The target is a bulb-type lectin domain-containing protein from Streptomyces, possibly represented here by a single domain. Its site is a surface of strands and adjoining loops, and the binder is a nanobody. All structures and binding outcomes are computer predictions, not measurements.

Target sequence: MEPDSHRTRRAPTGTVIAGTHVFRAGQPARAGAASVSVEPDGNFVVRDGSGVVRWAANTASLADRAVFQADGNLVVVASDGTTVWQSGTAGHPGAELVLQESGRLLITSVSGSVLWSGGVLA

Starting nanobody sequence: QVQLVESGGGVVQPGRSLRLSCAASGSLSRLLVTGWYRQAPGKQRELVASIQIYDGSTNYADSVKGRFTISRDNSKNTMYLQMNSLKPEDTAVYYCYAVVSTSPSSARAKTKAYWGQGTQVTVSS

Predicted complex (target, then binder):
């Protein structure tokens, strides 16, 4: 029985990450063929199903890992521990990180409000 | 291939304002992000504010939200940081930075960062 079943789930429009989750290099989260990952060049990147970059934090090649925190903040961290990008969504316990198959990345509150979004909006 | 020149630092009293500028030149057609980091003595550097060029979205450190405003004038290739209600905790060297794409293909997001020389901001009574 896997202890991380509460960190991700699938929904009709994508993949939902609830609770603390760490993105390490080479360990993407996926929604269909779309992905979000820390890439080898030190960036945190969302790609759609065709591999096209839809959003990136553009972290000056400094990204070592990204962390979705239980308080609702998404933080990209350099190897020396410094924050090099954040979503600014702390203070929203129970928020979820949602990757859509279209290559949109969202943070939603418990009420379903969009707190932050990356990627191209229609 | 990108040069960044900062200005506007100085010594001010708490509660006052400063406006930092960063003039960019060189190969800017693939600019992705521009913004500011700061480093106080004995501390790790931290993000202060940034702008994504694609959609103009901004990112701020929690410690500066509501007090600092980043803006950009595309016609002059100049970025600004308006710093209001300054506190002693804002004392640091402020660095502007720019991230450019080094890949012509959108399928491969390779980037390079460029940094300014830094400008000192000191907030003390």
């Amino acid at each position: 029985m896997e202890p991380d079943s509460h960190r991700t789930r699938r929904a009709p429009t994508g993949t939902v990450i609830a609770g603390t989750h760490v993105f390490r290099a080479g360990q993407p989260a996926r929604a269909g063929a779309a992905s979000v990952s820390v890439e080898p060049d030190g960036n945190f990147v969302v790609r759609d199903g065709s591999g096209v970059v839809r959003w990136a934090a553009n972290t000056a090649s400094l990204a070592d890992r990204a962390v979705f925190q239980a308080d609702g903040n998404l933080v990209v961290v350099a190897s020396d521990g410094t924050t090099v990008w954040q979503s600014g969504t702390a203070g929203h316990p129970g928020a979820e990180l949602v990757l859509q198959e279209s290559g949109r990345l969202l943070i939603t509150s418990v009420s379903g409000s969009v707190l932050w979004s990356g990627g191209v909006l229609a | 291939q990108v040069q960044l020149v900062e200005s506007g630092g100085g010594v001010v009293q708490p509660g006052r304002s400063l406006r930092l500028s960063c003039a960019a030149s060189g190969s800017l057609s693939r600019l992705l992000v521009t913004g500011w980091y700061r480093q106080a003595p004995g501390k790790q550097r931290e993000l202060v504010a940034s702008i994504q060029i694609y959609d103009g979205s901004t990112n701020y450190a929690d410690s500066v939200k509501g007090r600092f405003t980043i803006s950009r004038d595309n016609s002059k290739n100049t970025m600004y940081l308006q710093m209001n209600s300054l506190k002693p905790e804002d004392t640091a060297v402020y660095y502007c930075y720019a991230v450019v794409s080094t890949s012509p293909s959108s399928a491969r997001a390779k980037t390079k960062a460029y940094w300014g020389q830094g400008t000192q901001v000191t907030v003390s009574s």

Numbering runs sequentially along each chain rather than by an antibody scheme. Every replacement is in the binder and is judged against the parent sequence, the best design at that point.

Step 1 combines N to G at position 59 (CDR2) with S to N at position 106 (CDR3), and the predicted result is a loss of binding. In the parent, N59 lies against target W85 and hydrogen-bonds to the target Q86 backbone, while S106 pairs backbone to backbone with target V53. The variant has no reliable pose, and glycine's lack of a side chain may contribute.

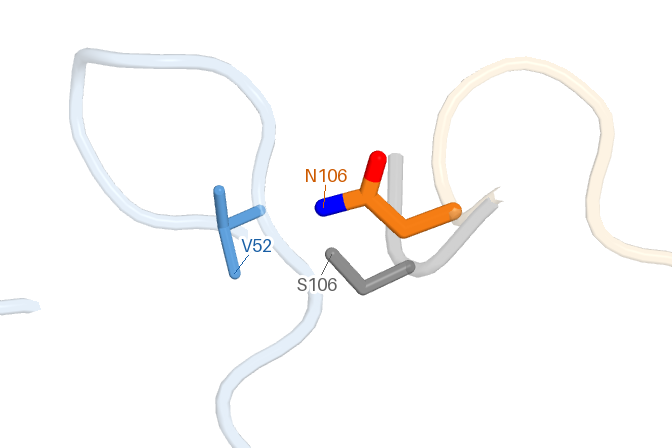
S to N at position 106 near target V52, overlaid on the parent pose, with the old side chain gray, the new one orange and target residues blue. Each close-up shows one of several predicted models, with close polar atoms joined by dashes; a bond that most other predictions lack is treated as absent in the text.

In step 2, P to A at position 104 with T to S at position 111, both in CDR3, is a predicted loss for binding. P104 has no stable target contact, and T111 only grazes target D41, N43, N58 and S61. These contacts do not explain why the pose becomes uncertain.

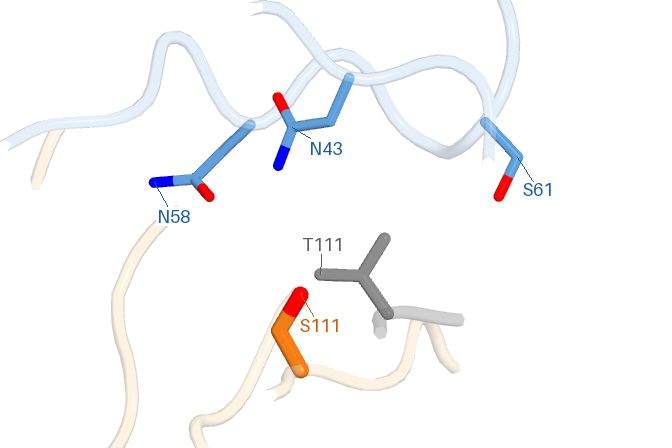
T to S at position 111, with target N43, N58 and S61.

Step 3 makes three CDR3 replacements: V to P at position 99, S to G at position 106 and R to S at position 108. All told, the variant is expected to bind more weakly. The parent's V99 rests on target N58 and A60, S106 pairs with target V53, and R108 brushes target R47. No dependable pose remains, perhaps because proline and glycine alter the loop's shape.

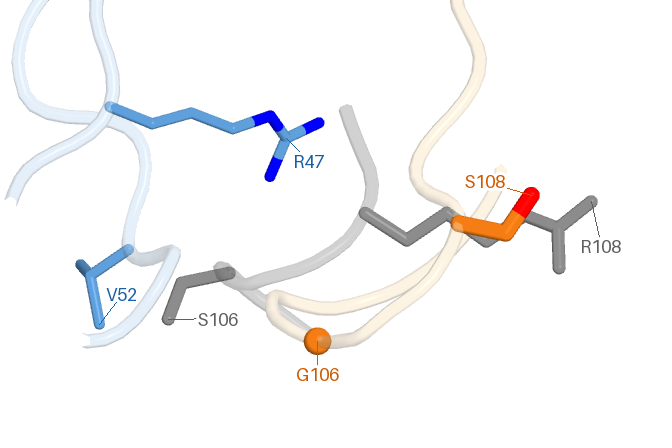
S to G at position 106 and R to S at position 108, overlaid on the parent pose, with target R47 and V52.

Step 4 tests L to F at position 32 (CDR1), Y to L at position 54 and V to L at position 99, and modelled binding falls. L32 and V99 share target N58 as a packing partner, and Y54 meets target V120. The variant cannot be placed with confidence; larger side chains around target N58 may fit poorly.

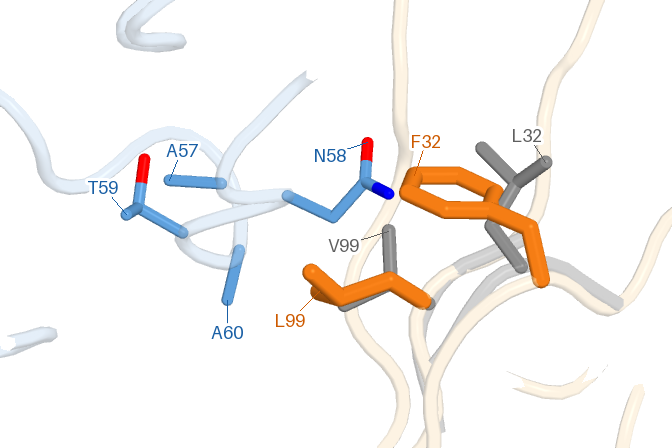
L to F at position 32 and V to L at position 99, overlaid on the parent pose, with target A57, N58, T59 and A60.

In step 5, V to I at position 99 is a computed loss for binding. One added carbon is enough to leave the pose unresolved, suggesting a close fit against target N58 and A60.

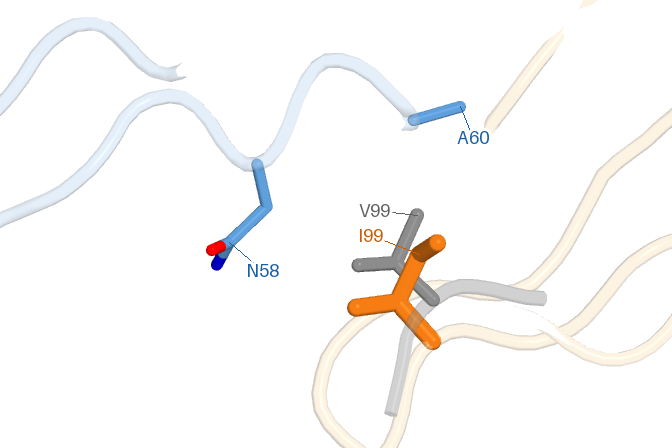
V to I at position 99, with target N58 and A60.

Step 6 pairs L to V at position 32 with V to A at position 99, and the variant is predicted to bind more weakly. Both side chains facing target N58 shrink, and no convincing pose emerges. Together with the larger substitutes, this suggests that the patch is sensitive to shape.

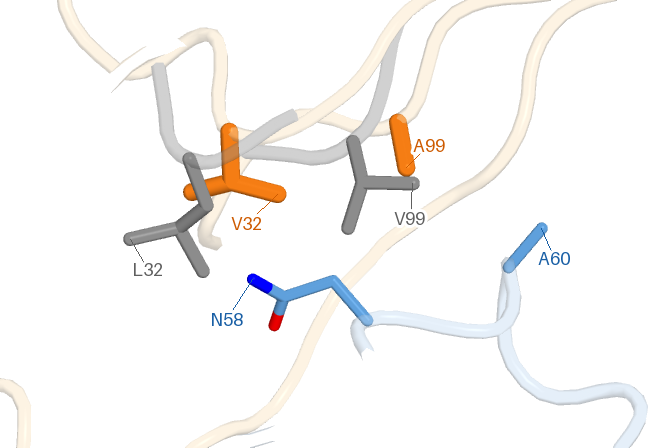
V to A at position 99 and L to V at position 32, with target N58 and A60.

Step 7 examines T to Y at position 111, and the prediction is a loss relative to the parent sequence. The pose is unreliable, possibly because a ring is too bulky where threonine just reaches target D41, N43, N58 and S61.

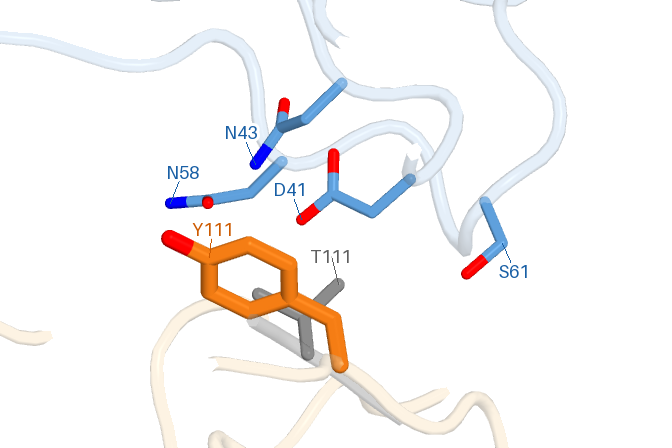
T to Y at position 111, with target D41, N43, N58 and S61.

In step 8, S to R at position 106 with A to Y at position 109 is a large predicted gain for binding. R106 keeps the backbone pairing with target V53 and adds packing against target V52 and L121, despite the nearby like charge of target R54. Where A109 touches only target V53, Y109 also covers target A56 and hydrogen-bonds to target N58, uses that suit a ring tipped with a hydroxyl. Binder W115 also gains contact with target A60. Both replacements are carried forward, with their separate shares unresolved.

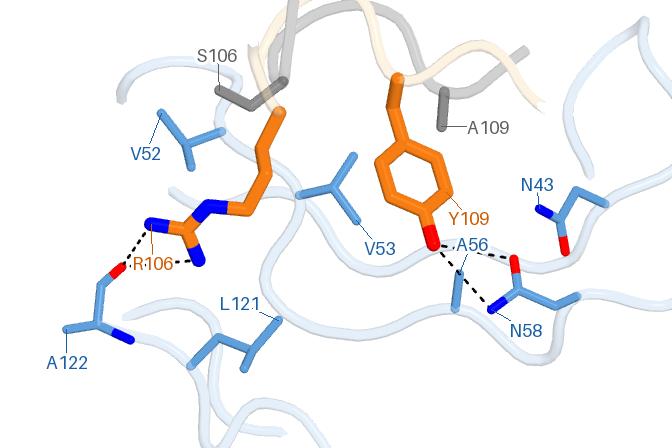
S to R at position 106 and A to Y at position 109, with target N43, V52, V53, A56, N58, L121 and A122.

Step 9 introduces V to D at position 33 (CDR1), Y to R at position 54 and Y to M at position 109. Overall, the variant is expected to bind far more weakly. The pose changes: position 33 trades packing on target N58 for hydrogen bonds and packing with target S61. Binder R54 and M109 keep no persistent contact, giving up the tyrosines' hold on target L121, V53, A56 and N58.

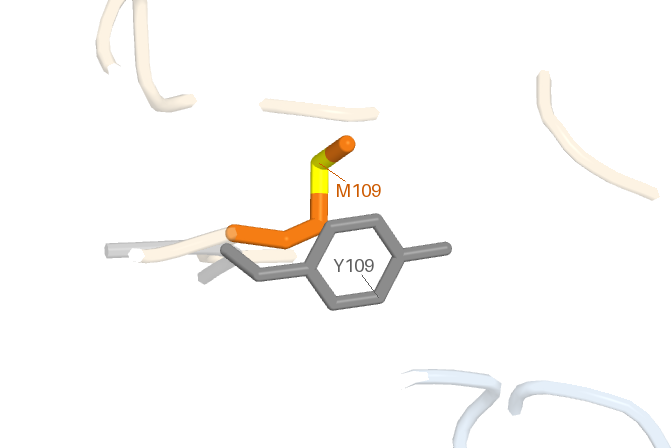
Y to M at position 109, with the old binder overlaid on the new pose and no target residue near enough to draw.

Step 10 tests V to I at position 33, Y to R at position 97 (CDR3) and Y to T at position 109, and predicted binding drops sharply. The parent's V33 lies on target N58 and its Y97 on target A60. No credible pose is found, and threonine is probably too short to span target V53, A56 and N58 as Y109 does.

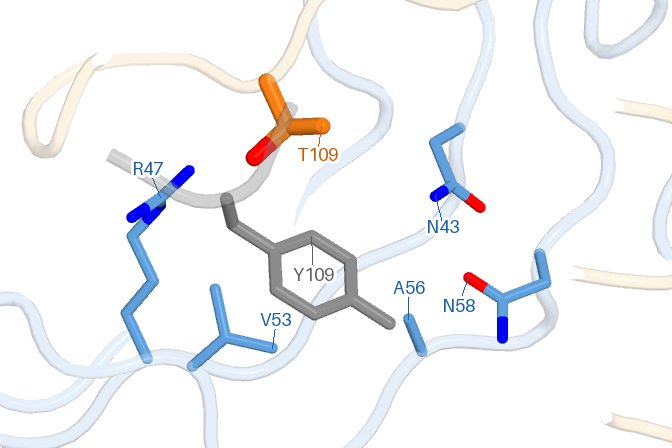
Y to T at position 109, with target N43, R47, V53, A56 and N58.

In step 11, Q to A at position 52 (CDR2) with T to S at position 111 is a large computed loss for binding. Binder Q52 hydrogen-bonds to the backbone of target A56 and A57, which a methyl side chain cannot do, while T111 merely skims target N58. The pose becomes uncertain. The missing amide is a plausible cause, but S111 also appears in the weaker variant of step 2.

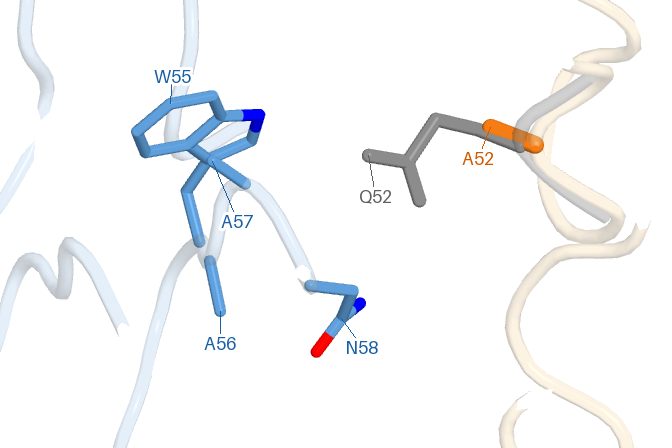
Q to A at position 52, with target W55, A56, A57 and N58.

Step 12 combines L to E at position 32, Y to W at position 97 and Y to R at position 109, and the variant is modelled as binding far more weakly. Charges replace side chains lying on target N58, V53 and A56, and a larger ring replaces the one on target A60. Any of these could account for the lack of a reliable pose.

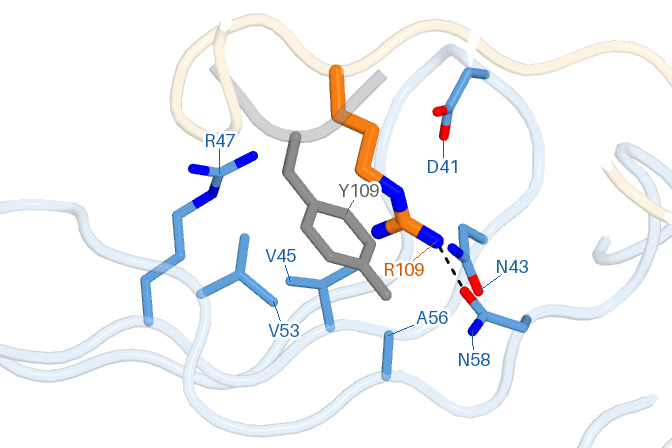
Y to R at position 109, with target D41, N43, V45, R47, V53, A56 and N58.

Step 13 examines Y to F at position 54, and the predicted result is about level with the parent sequence, which is retained. The ring still meets target L121 and now also V120, so the hydroxyl appears dispensable.

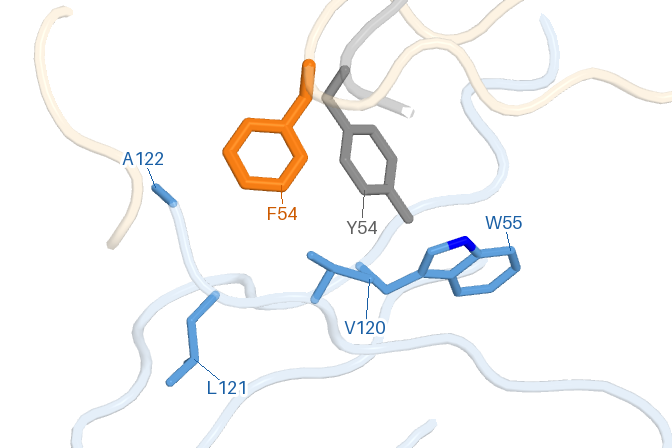
Y to F at position 54, with target W55, V120, L121 and A122.

In step 14, Y to E at position 109 is a predicted loss for binding. Glutamate only grazes target R47 and V53, losing the packing on target A56 and the hydrogen bond to target N58. Binder R106 also moves away from target V52 and R54. This isolated replacement supports a role for the tyrosine itself.

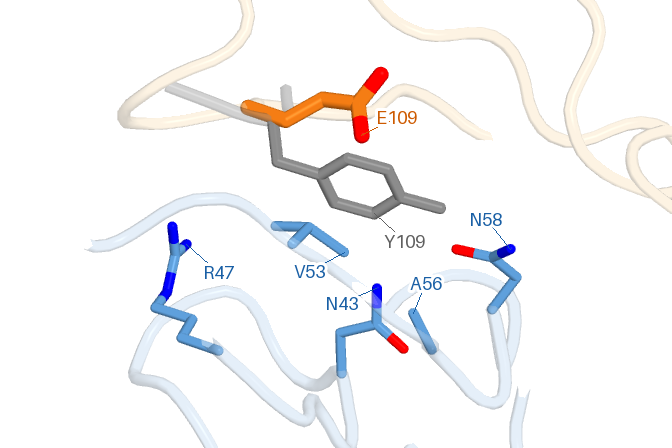
Y to E at position 109, with target N43, R47, V53, A56 and N58.

Step 15 pairs R to W at position 106 with A to W at position 107, and the variant is expected to bind more weakly. W107 preserves the backbone hydrogen bond to target R47 but adds nothing. W106 still touches target V52 but loses target L121 and the pairing with target V53, which may outweigh removing a charge near target R54.

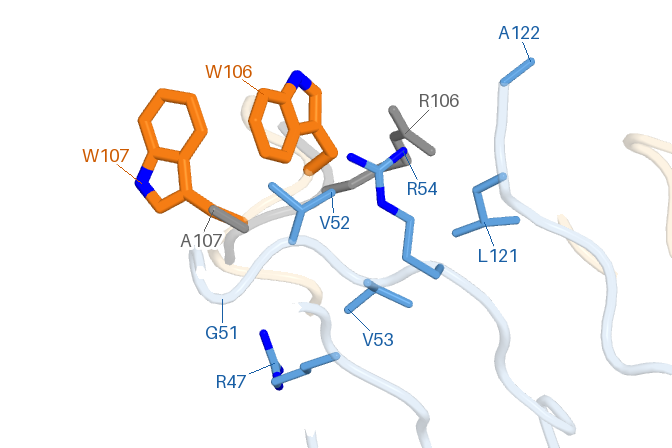
R to W at position 106 and A to W at position 107, with target R47, G51, V52, V53, R54, L121 and A122.

Step 16 tests Y to R at position 54 alone, and the result is a predicted gain that is carried forward. The arginine leaves target L121 and only brushes target R54 and V120, while binder W115 loses target A60. The contacts do not explain the gain, but the outcome points to positions 33 or 109 for the loss in step 9.

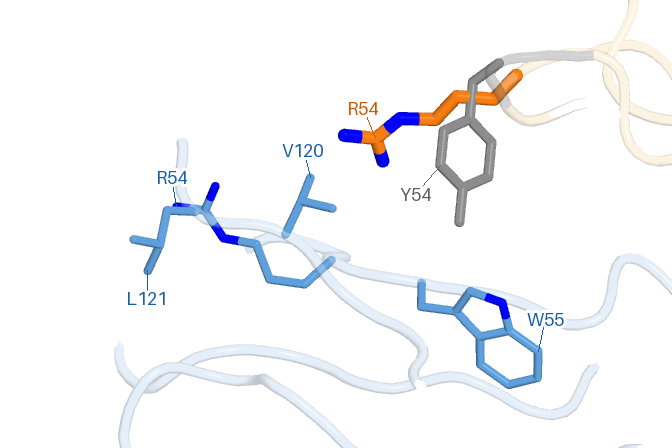
Y to R at position 54, with target R54, W55, V120 and L121.

In step 17, V to N at position 33, R to E at position 54 and A to K at position 107 together are a computed gain for binding. N33 still rests on target N58, and E54 has no lasting contact. K107 keeps the backbone bond to target R47 and adds packing on target V52, plausibly through its long aliphatic stem. Binder R106 is no longer close to the like charge of target R54. All three replacements are carried forward, none individually credited.

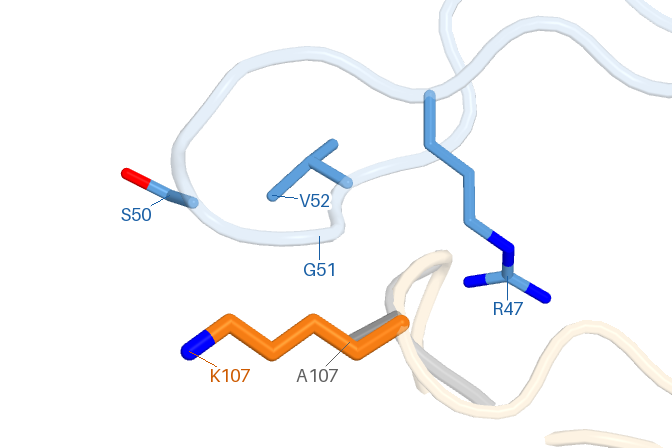
A to K at position 107, with target R47, S50, G51 and V52.

Step 18 combines R to Y at position 106 with Y to S at position 109, and the variant is predicted to bind far more weakly. Y106 loses arginine's hydrogen bonds to the target V53 backbone, and S109 only skims that residue, no longer engaging target A56 or N58. The K107 backbone switches from target R47 to V53, suggesting that the loop slips along the site.

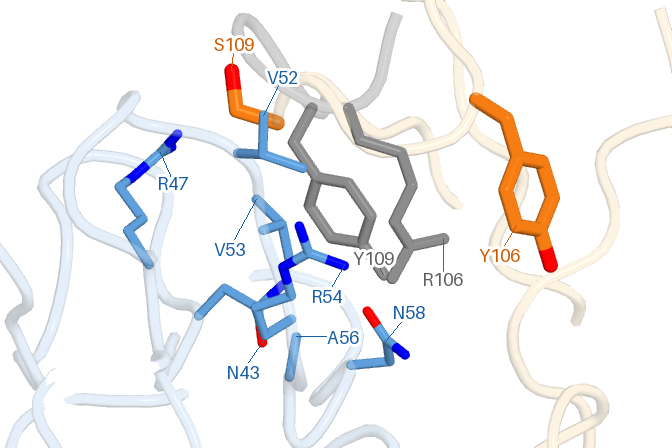
Y to S at position 109 and R to Y at position 106, with target N43, R47, V52, V53, R54, A56 and N58.

The best design is that of step 17, which carries N33, E54, R106, K107 and Y109. It has a confidently modelled interface and is predicted to bind far better than the starting nanobody.

Final sequence: QVQLVESGGGVVQPGRSLRLSCAASGSLSRLLNTGWYRQAPGKQRELVASIQIEDGSTNYADSVKGRFTISRDNSKNTMYLQMNSLKPEDTAVYYCYAVVSTSPSRKRYKTKAYWGQGTQVTVSS

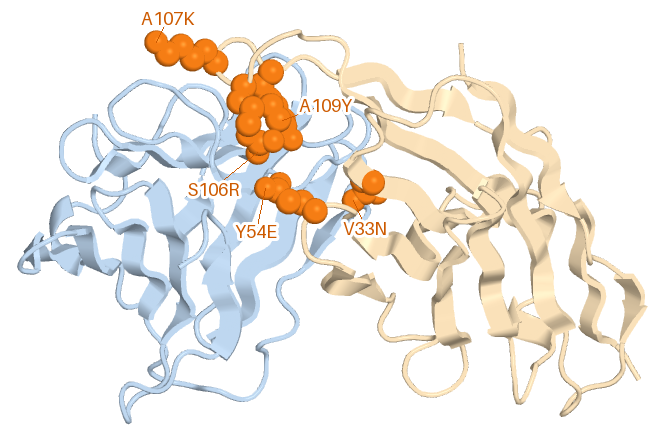
The final complex, with the target pale blue, the binder pale orange and side chains that differ from the start as orange spheres.

For this target, the predictions favor a CDR3 that hydrogen-bonds through its backbone to target V53 and R47, with long, flexible side chains at binder positions 106 and 107. They favor tyrosine at position 109, bridging target V53, A56 and N58. Binder Q52 supplies an amide for the target A56 and A57 backbone, while L32, N33 and V99 provide modestly sized packing around target N58 and A60. Binder N59, Y60 and D62 hydrogen-bond to target Q86, although their individual importance is untested. Position 54 needs no aromatic ring and accepts either charge in the designs carried forward.

The predictions disfavor resizing V99, putting tyrosine at position 111, and replacing Y109, especially with glutamate. Variants with aromatic residues at position 106 or alanine at position 52 also fare worse, though only in combination with other replacements.